User: A tryptophan sits on the sheet of Invasion associated locus B (IalB) protein, from the Rhizobium/Agrobacterium group, at the site covered by this helical minibinder. How do the two fit together?

Target: MKFCYLTAVFAIAAAASANAQPTMVKQYDAWGVYSYQTGSSPTCYMLTIPADERPADVDHGDNFFLLAPTKAAHAEYEPQALMGYRLKAGAPVSARIGDERFHMMSDGKSAWLRKPTRIPDMIDAMRGGSEMIIKATSRRGTKTTYTYSLTGVTAALKHLKECD

Starting binder: NMSKKEQKIFEALLNYFIDEVKEINIKSSLASFARLFTLANILRSFLAKYIPDEKSEEAQKFKKAFDELQKKYSKALDSEDEQ

The predicted pose of the binder on its target:
Amino acid sequence: MKFCYLTAVFAIAAAASANAQPTMVKQYDAWGVYSYQTGSSPTCYMLTIPADERPADVDHGDNFFLLAPTKAAHAEYEPQALMGYRLKAGAPVSARIGDERFHMMSDGKSAWLRKPTRIPDMIDAMRGGSEMIIKATSRRGTKTTYTYSLTGVTAALKHLKECD
Amino acid sequence: NMSKKEQKIFEALLNYFIDEVKEINIKSSLASFARLFTLANILRSFLAKYIPDEKSEEAQKFKKAFDELQKKYSKALDSEDEQ
């Protein structure tokens, strides 16, 4: 595989420091919408923090669920779970929204959908659901459960698409 | 001024970025590098808005991690071609 991926990644990284714009902040219940500038137009992303972290008597660090721009096929934004701890290699990570279940790949402190073609399904499920449950295992073997509120997600997604 | 919530988000994301840049290597996927570059753009916009002093501890930590990320990415691309 030759140099096909270089240009997109470097263009994003190289432009930001000289022409950085203030972060746009708009909160939709549990979900915050933010922006950054790469070149002449803004790029938006959205994130939330867990409403609940289990087990309660463990230090979970700081955890987020992020929808951020991607060049992956079939989606403009990739859902990612960002953990405050390192994930156990090879242990399953899953997301559940109502009856929908999504298998996630993990590396280090992050997890993303195993099949990128499921991204539209997950985003649709997020619009229709009230909570998203993330289950993972820490490197030390602690099984964790995070409840993310989906209140405000539909309005946040509309802002994300318009990015103004 | 950052709200308390924004400050917590920024500090957590900065620490997350620093940790993940330390672990990424030449065998990591290009998608993994792309995710970190996206996070770098996020952090840069927070710095520009709330901590514009390039000599601040936060700005220097970010710059050091970002420089490391760029070096690792360059090596990853070179090793792909030189194999």
């Amino acid at each position: 595989m030759k140099f096909c991926y270089l240009t997109a990644v470097f263009a994003i990284a190289a432009a930001a420091s000289a022409n950085a714009q203030p972060t746009m902040v708009k909160q939709y219940d549990a979900w915050g919408v933010y922006s950054y500038q790469t070149g002449s137009s803004p790029t938006c992303y959205m994130l939330t923090i867990p409403a609940d972290e289990r087990p309660a008597d463990v230090d979970h660090g700081d955890n987020f669920f992020l929808l951020a721009p991607t060049k992956a096929a079939h989606a403009e934004y990739e859902p990612q779970a960002l953990m405050g701890y390192r994930l156990k290699a090879g242990a399953p990570v899953s997301a559940r929204i109502g009856d929908e279940r999504f298998h996630m790949m993990s590396d280090g402190k992050s997890a993303w959908l195993r099949k990128p073609t499921r991204i539209p399904d997950m985003i649709d499920a997020m619009r229709g659901g009230s909570e998203m449950i993330i289950k993972a295992t820490s490197r030390r073997g602690t099984k964790t459960t995070y409840t993310y509120s989906l209140t405000g997600v539909t309005a946040a997604l509309k802002h994300l698409k318009e990015c103004d | 001024n950052m709200s308390k919530k924004e400050q917590k988000i920024f500090e957590a994301l900065l620490n997350y970025f620093i940790d993940e840049v330390k672990e990424i290597n030449i065998k990591s996927s290009l998608a993994s590098f792309a995710r970190l570059f996206t996070l770098a753009n996020i952090l840069r916009s927070f710095l520009a808005k709330y901590i514009p002093d390039e000599k601040s501890e936060e700005a220097q930590k970010f710059k050091k991690a970002f420089d490391e990320l760029q070096k690792k990415y360059s090596k990853a691309l070179d090793s792909e071609d030189e194999q």

Advisor: All structures and binding outcomes here are computed predictions, not laboratory measurements. That tryptophan, target W112, lies against R35 of the binder's helix 2, a helix that also meets target Y34, Y36 and Y45. Helix 1 covers target L47, F64 and L82 and reaches the loop residues R86 and K109. Helix 3 rests against the target's N-terminal segment. Each step is compared with the baseline, the best design so far.

User: What does S45G do?

Advisor: Binder S45, in helix 2, rests on target Y36. Glycine ranks better and enters the baseline. It only grazes target T23 and Y36, so removing the side chain may let the helix settle more comfortably.

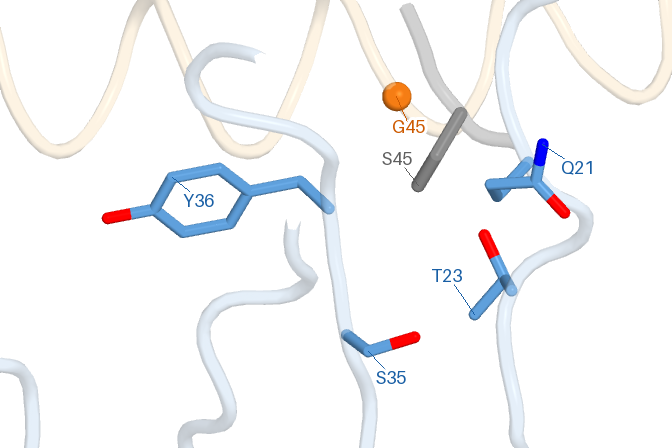
S45G beside target Q21, T23, S35 and Y36, with the old side chain gray, the new residue orange and target residues blue. Each close-up shows one of several predicted models, with close polar atoms joined by dashes; only those that persist from model to model count as bonds in the text.

User: And K8S+A12F+R35H?

Advisor: In helix 1, K8 brushes target D62, and A12 sits on target D62 and F64. Binder R35 pairs with target E78 and lies along Q80 and W112. Computed binding goes down sharply, so the baseline stays. No reliable pose emerges. Crowding at 12 or losing the salt bridge could be responsible.

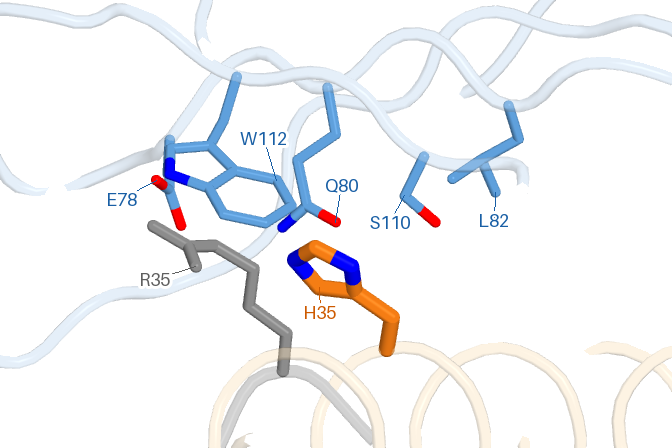
R35H with target E78, Q80, L82 and W112.

User: What about Y16I+N41K+I42E?

Advisor: Y16, in helix 1, touches target L82 and K109. In helix 2, N41 meets target I12 and Y36, and I42 meets target Y36, Y45 and L66. This ranks far worse and is dropped. The binder cannot be placed with confidence. A charge in the nonpolar surroundings of 42 is a plausible cause, but no mutation is isolated.

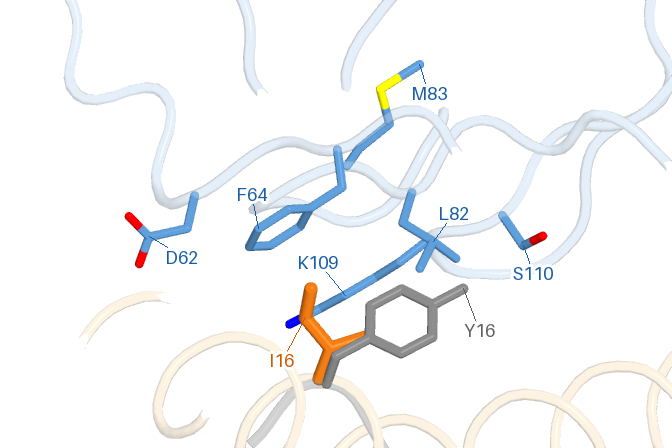
Y16I with target F64, L82, M83 and K109.

User: How does E6R fare?

Advisor: E6, early in helix 1, skims target Y34. Computed binding is about unchanged, and the baseline stands. Arginine leans on target V25, while binder E23 loses its salt bridge to target R86, so these changes may offset each other.

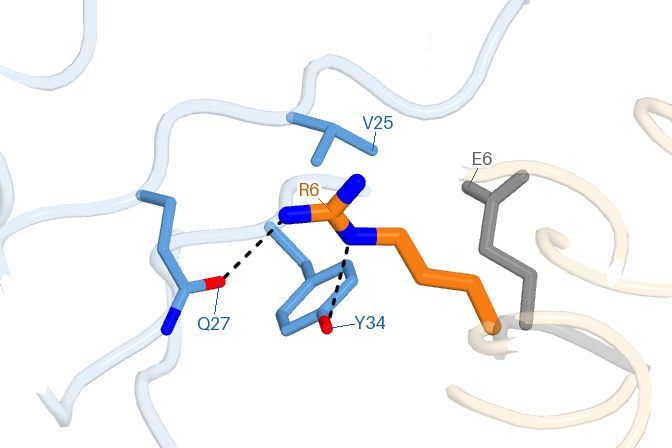
E6R with target V25, Q27 and Y34.

User: And E6Q?

Advisor: This replaces the same glutamate near target Y34. It ranks about level and is not kept. Glutamine hardly reaches target V25. With negative, positive and neutral residues faring alike, this position looks peripheral.

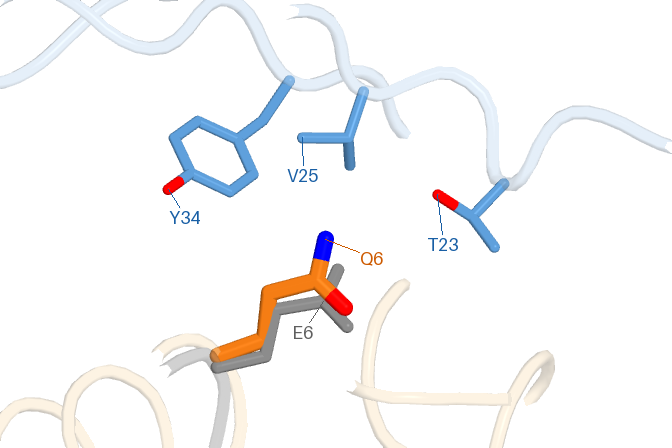
E6Q with target T23, V25 and Y34.

User: What happens with K49A?

Advisor: K49, in helix 2, lies against target P22. Alanine is predicted to boost binding and joins S45G in the baseline. It lightly touches target Q21, P22 and T23, while binder D19 loses a backbone hydrogen bond to target R86. Perhaps a long, charged side chain fits awkwardly beside that proline.

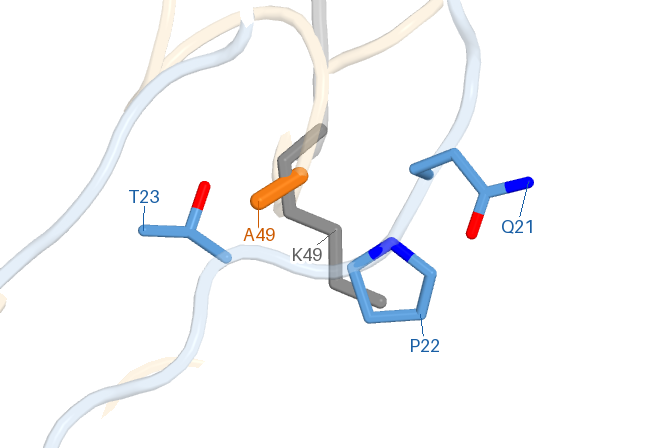
K49A with target Q21, P22 and T23.

User: How about A12V+E23W+R44M?

Advisor: In helix 1, A12 contacts target D62 and F64, and E23 contacts target R86. R44, in helix 2, hydrogen-bonds to the backbone of target A13. The combination is computed to be unfavorable and is discarded. V12 and W23 keep the same partners, but M44 has no lasting contact. Binder I42 and F46 also part from target L66 and Y34, respectively. Despite new contacts from binder K8 and I9, extra bulk on helix 1 may unseat helix 2.

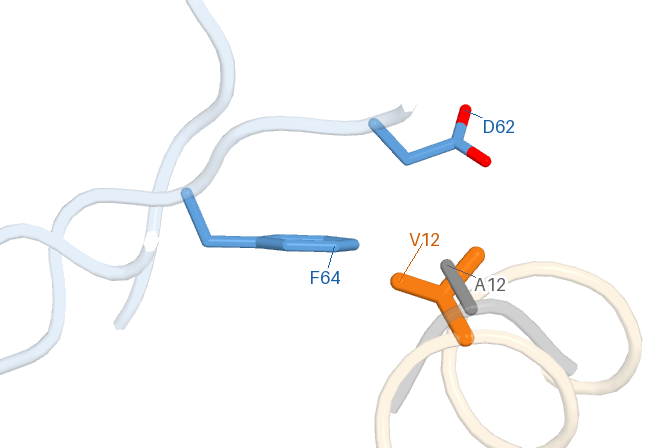
A12V with target D62 and F64.

User: What does F46I+A49I+Y50D give?

Advisor: All are in helix 2: F46 rests on target Y34, A49 skims target Q21 through T23, and Y50 brushes target T23. The variant is expected to be a weaker binder, so the baseline holds. Every new residue contacts target T23, with D50 hydrogen-bonding to it. These loop contacts may not repay the lost aromatic packing on target Y34.

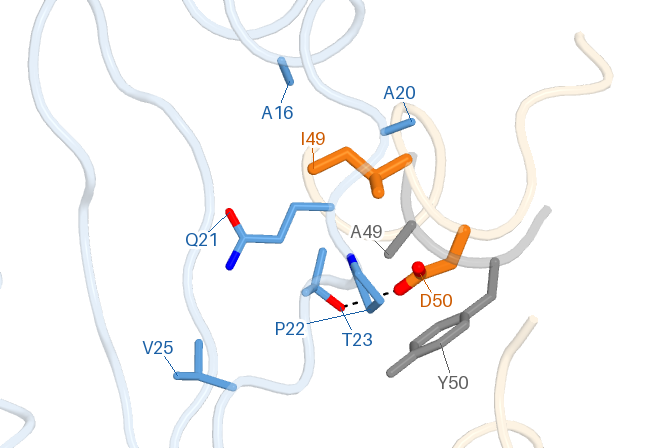
A49I and Y50D with target Q21, P22 and T23.

User: And E6A+E20A+F37H?

Advisor: Binder E6 grazes target Y34. E20, in helix 1, forms a salt bridge with target R86 and a hydrogen bond to the backbone of target K109. F37, in helix 2, covers target V9 and F10. Computed binding goes down, and the set is left behind. None of the replacements holds a contact. Since other changes at 6 matter little, the lost polar bonds at 20 are a reasonable suspect, though F37H may contribute.

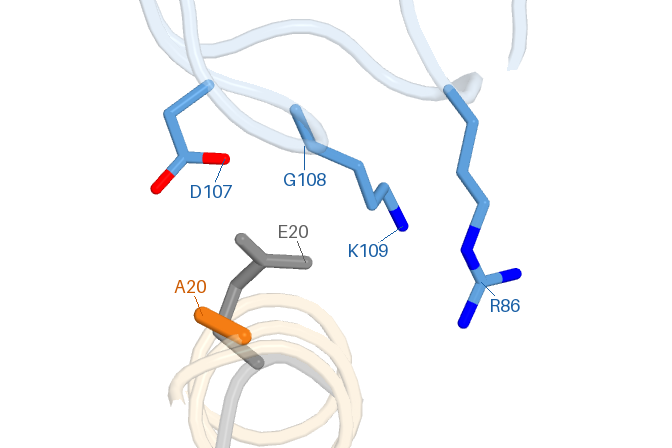
E20A with target R86, D107, G108 and K109.

User: What about F37E alone?

Advisor: It removes the ring lying on target V9 and F10. The design ranks about the same, leaving the baseline in place. Glutamate finds no regular partner, which suggests that this packing is dispensable and strengthens the suspicion about E20A.

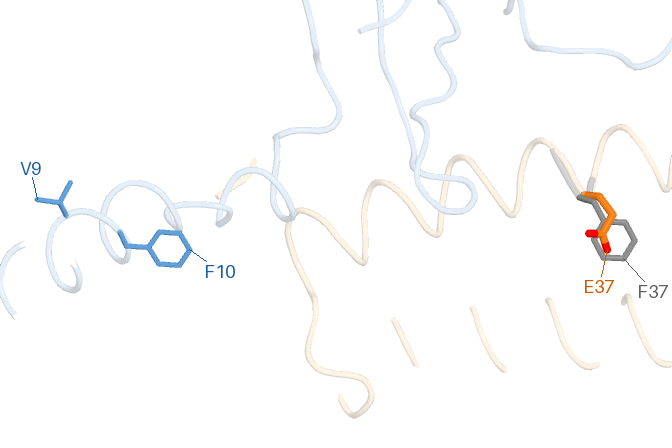
F37E with target V9 and F10.

User: And A12G+F37E+E80Q?

Advisor: Binder A12 sits on target D62 and F64, F37 on target V9 and F10, and E80, in helix 3, on target K2. Computed binding goes up, and all three enter the baseline. G12 only brushes its neighbors, while E37 and Q80 make no persistent contact, so the contacts do not explain the gain. F37E is neutral alone, which points to the other mutations or the combination. Glycine might give helix 1 room over target F64.

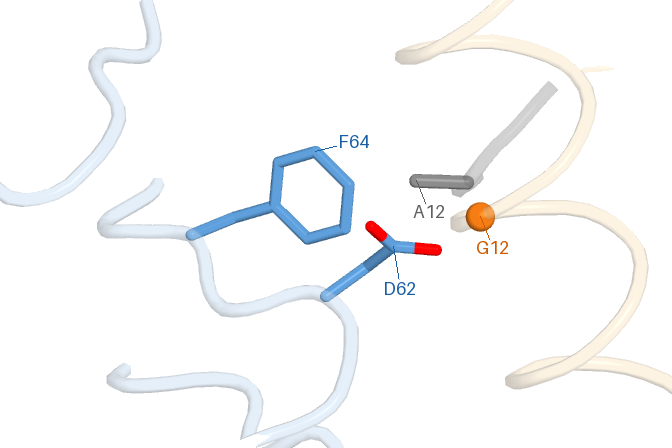
A12G with target D62 and F64.

User: What comes of Q70L+S74N+L77F?

Advisor: Of these helix 3 residues, only L77 regularly touches the target, at Y5. Predicted binding hardly moves, and the baseline is retained. None of the new side chains stays in contact. Small gains appear elsewhere, including binder N41 against target T38, but these helix 3 positions seem to contribute little.

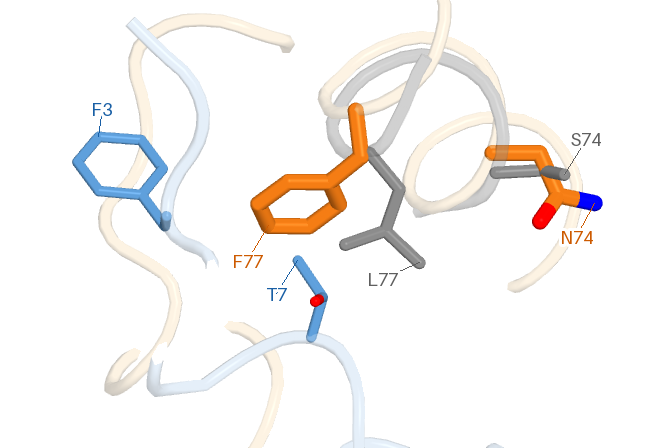
L77F and S74N with target F3 and T7, the old binder overlaid on the new pose.

User: How does R35L+E37V+I42W do?

Advisor: Binder R35 engages target E78, Q80 and W112, E37 is free, and I42 nestles among target Y36, Y45 and L66. The set is predicted to diminish binding greatly and is rejected. The binder shifts, and its F46 leaves target T23. L35 loses the salt bridge, V37 stays free, and W42 meets target Y34 and Y45, hydrogen-bonding to the latter. Both the missing charge and the oversized ring could displace helix 2.

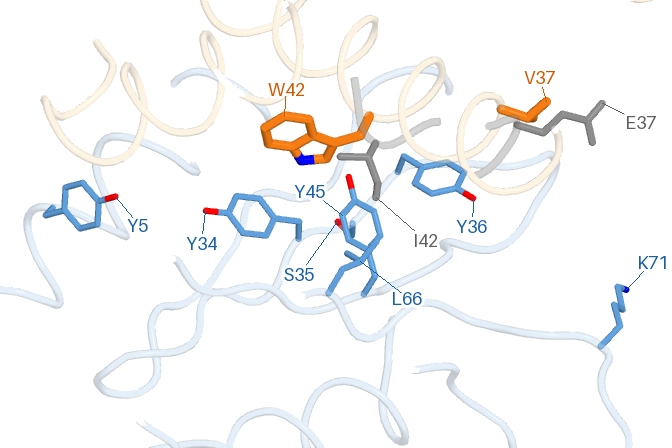
I42W and E37V with target Y34, Y36, Y45 and L66.

User: What about D19L+R35K+A49V?

Advisor: D19, in helix 1, pairs with target K109, R35 pairs with target E78, and A49 now rests on target P22. This ranks far worse, so nothing carries forward. The pose moves, L19 scarcely reaches target K109, and binder E20 loses its bond to that residue's backbone. K35 keeps arginine's partners, and V49 adds target T23. Losing the charge at 19 may loosen the hold on the loop, though the other mutations are not cleared.

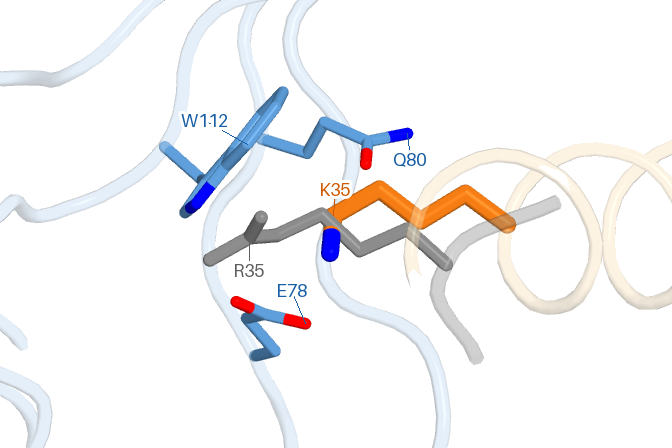
R35K with target E78, Q80 and W112.

User: And E6Q+N41V+D78N?

Advisor: Binder E6 now touches target M24, N41 lies on target Y36, and D78, in helix 3, has no stable partner. The result is computed to be unfavorable, and the baseline stays. Q6 makes only glancing contact and N78 nothing steady. V41 retains target Y36 and adds a backbone hydrogen bond, while binder S29 and S32 bond to target D107. However, binder I42 loses target Y36 and F46 loses target T23. As E6Q is neutral in an earlier step, N41V disturbing that packing is a plausible explanation.

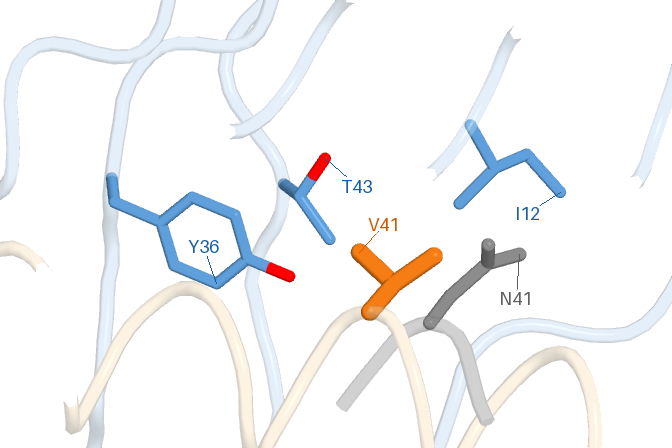
N41V with target I12, Y36 and T43.

User: What does R44Q change?

Advisor: Binder R44 leans on target A13. Computed binding stays about level, so arginine remains. Glutamine just brushes target A16, again suggesting that the target's N-terminal segment offers little grip.

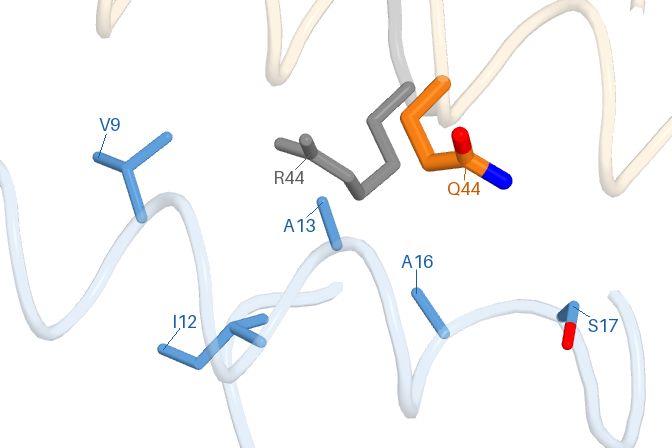
R44Q with target I12, A13, A16 and S17.

User: How about Y16I+E20N+S32E?

Advisor: Binder Y16 rests on target L82 and K109, E20 bonds to target R86 and K109, and S32, in helix 2, has no consistent contact. This is expected to be a stronger binder and becomes the baseline. I16 adds target F64 and M83 to tyrosine's partners. N20 keeps the bond to the backbone of target K109 and adds one to S110, while binder D19 takes over the salt bridge to target R86. E32 lies on target W112, though near the like-charged D107. A closer nonpolar fit and rearranged polar bonds may share the credit. Y16I is evidently tolerated here, so its earlier setback probably involves N41K or I42E.

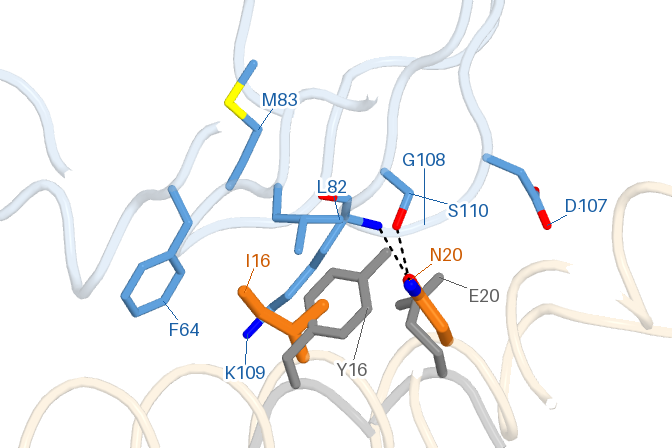
Y16I and E20N with target F64, L82, M83, K109 and S110.

User: And E32K?

Advisor: Binder E32 touches target W112 close to the negative D107. Reversing its charge ranks about the same and is not adopted. Lysine contacts both target residues, so charge here seems to matter little.

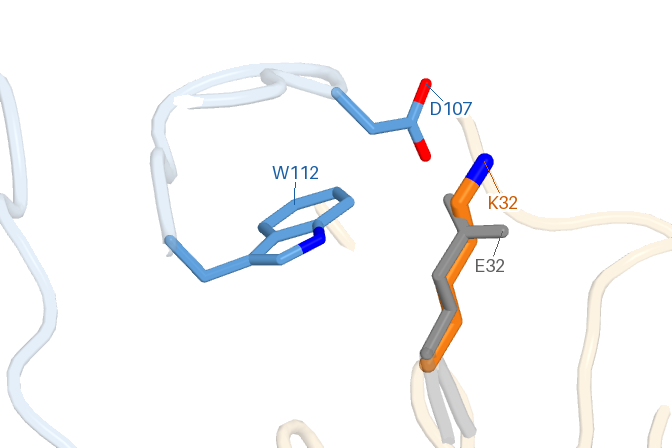
E32K with target D107 and W112.

User: Which design is best overall?

Advisor: It carries A12G+Y16I+E20N+S32E+F37E+S45G+K49A+E80Q, ranks far better than the start and has a confidently predicted interface.

Final binder: NMSKKEQKIFEGLLNIFIDNVKEINIKSSLAEFARLETLANILRGFLAAYIPDEKSEEAQKFKKAFDELQKKYSKALDSQDEQ

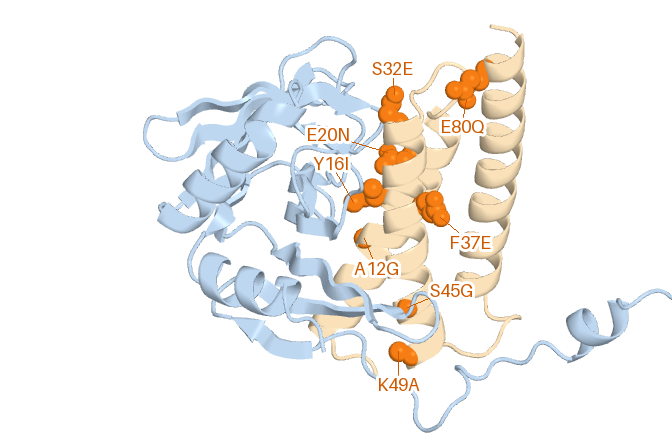
The final complex, with the target pale blue, the binder pale orange and side chains that differ from the start as orange spheres.

User: What does this target want from a binder?

Advisor: The predictions favor medium-sized nonpolar side chains on the sheet: binder I9, L13 and I16 around target F64, and binder I42 among target Y36, Y45 and L66. Alongside them, the best design keeps N41 on target Y36 and aromatic F46 on target Y34. Small residues are favored at binder 45 and 49, each supported by a single mutation, and possibly at 12.

Around that core, the predictions favor matched polar partners: binder R35 with target E78 and W112, acidic D19 and E23 facing the target's basic loops at R86, K109 and R139, and a side chain at 20 that hydrogen-bonds to the backbone of target K109. Binder 6, 32, 37, 44 and much of helix 3 appear tolerant.

They disfavor designs with bulk at binder 12, a charge or large ring at 42, nonpolar residues at 19 or 20, or replacements for R35, N41 or F46. Those warnings come from combined mutations, so each remains an inference.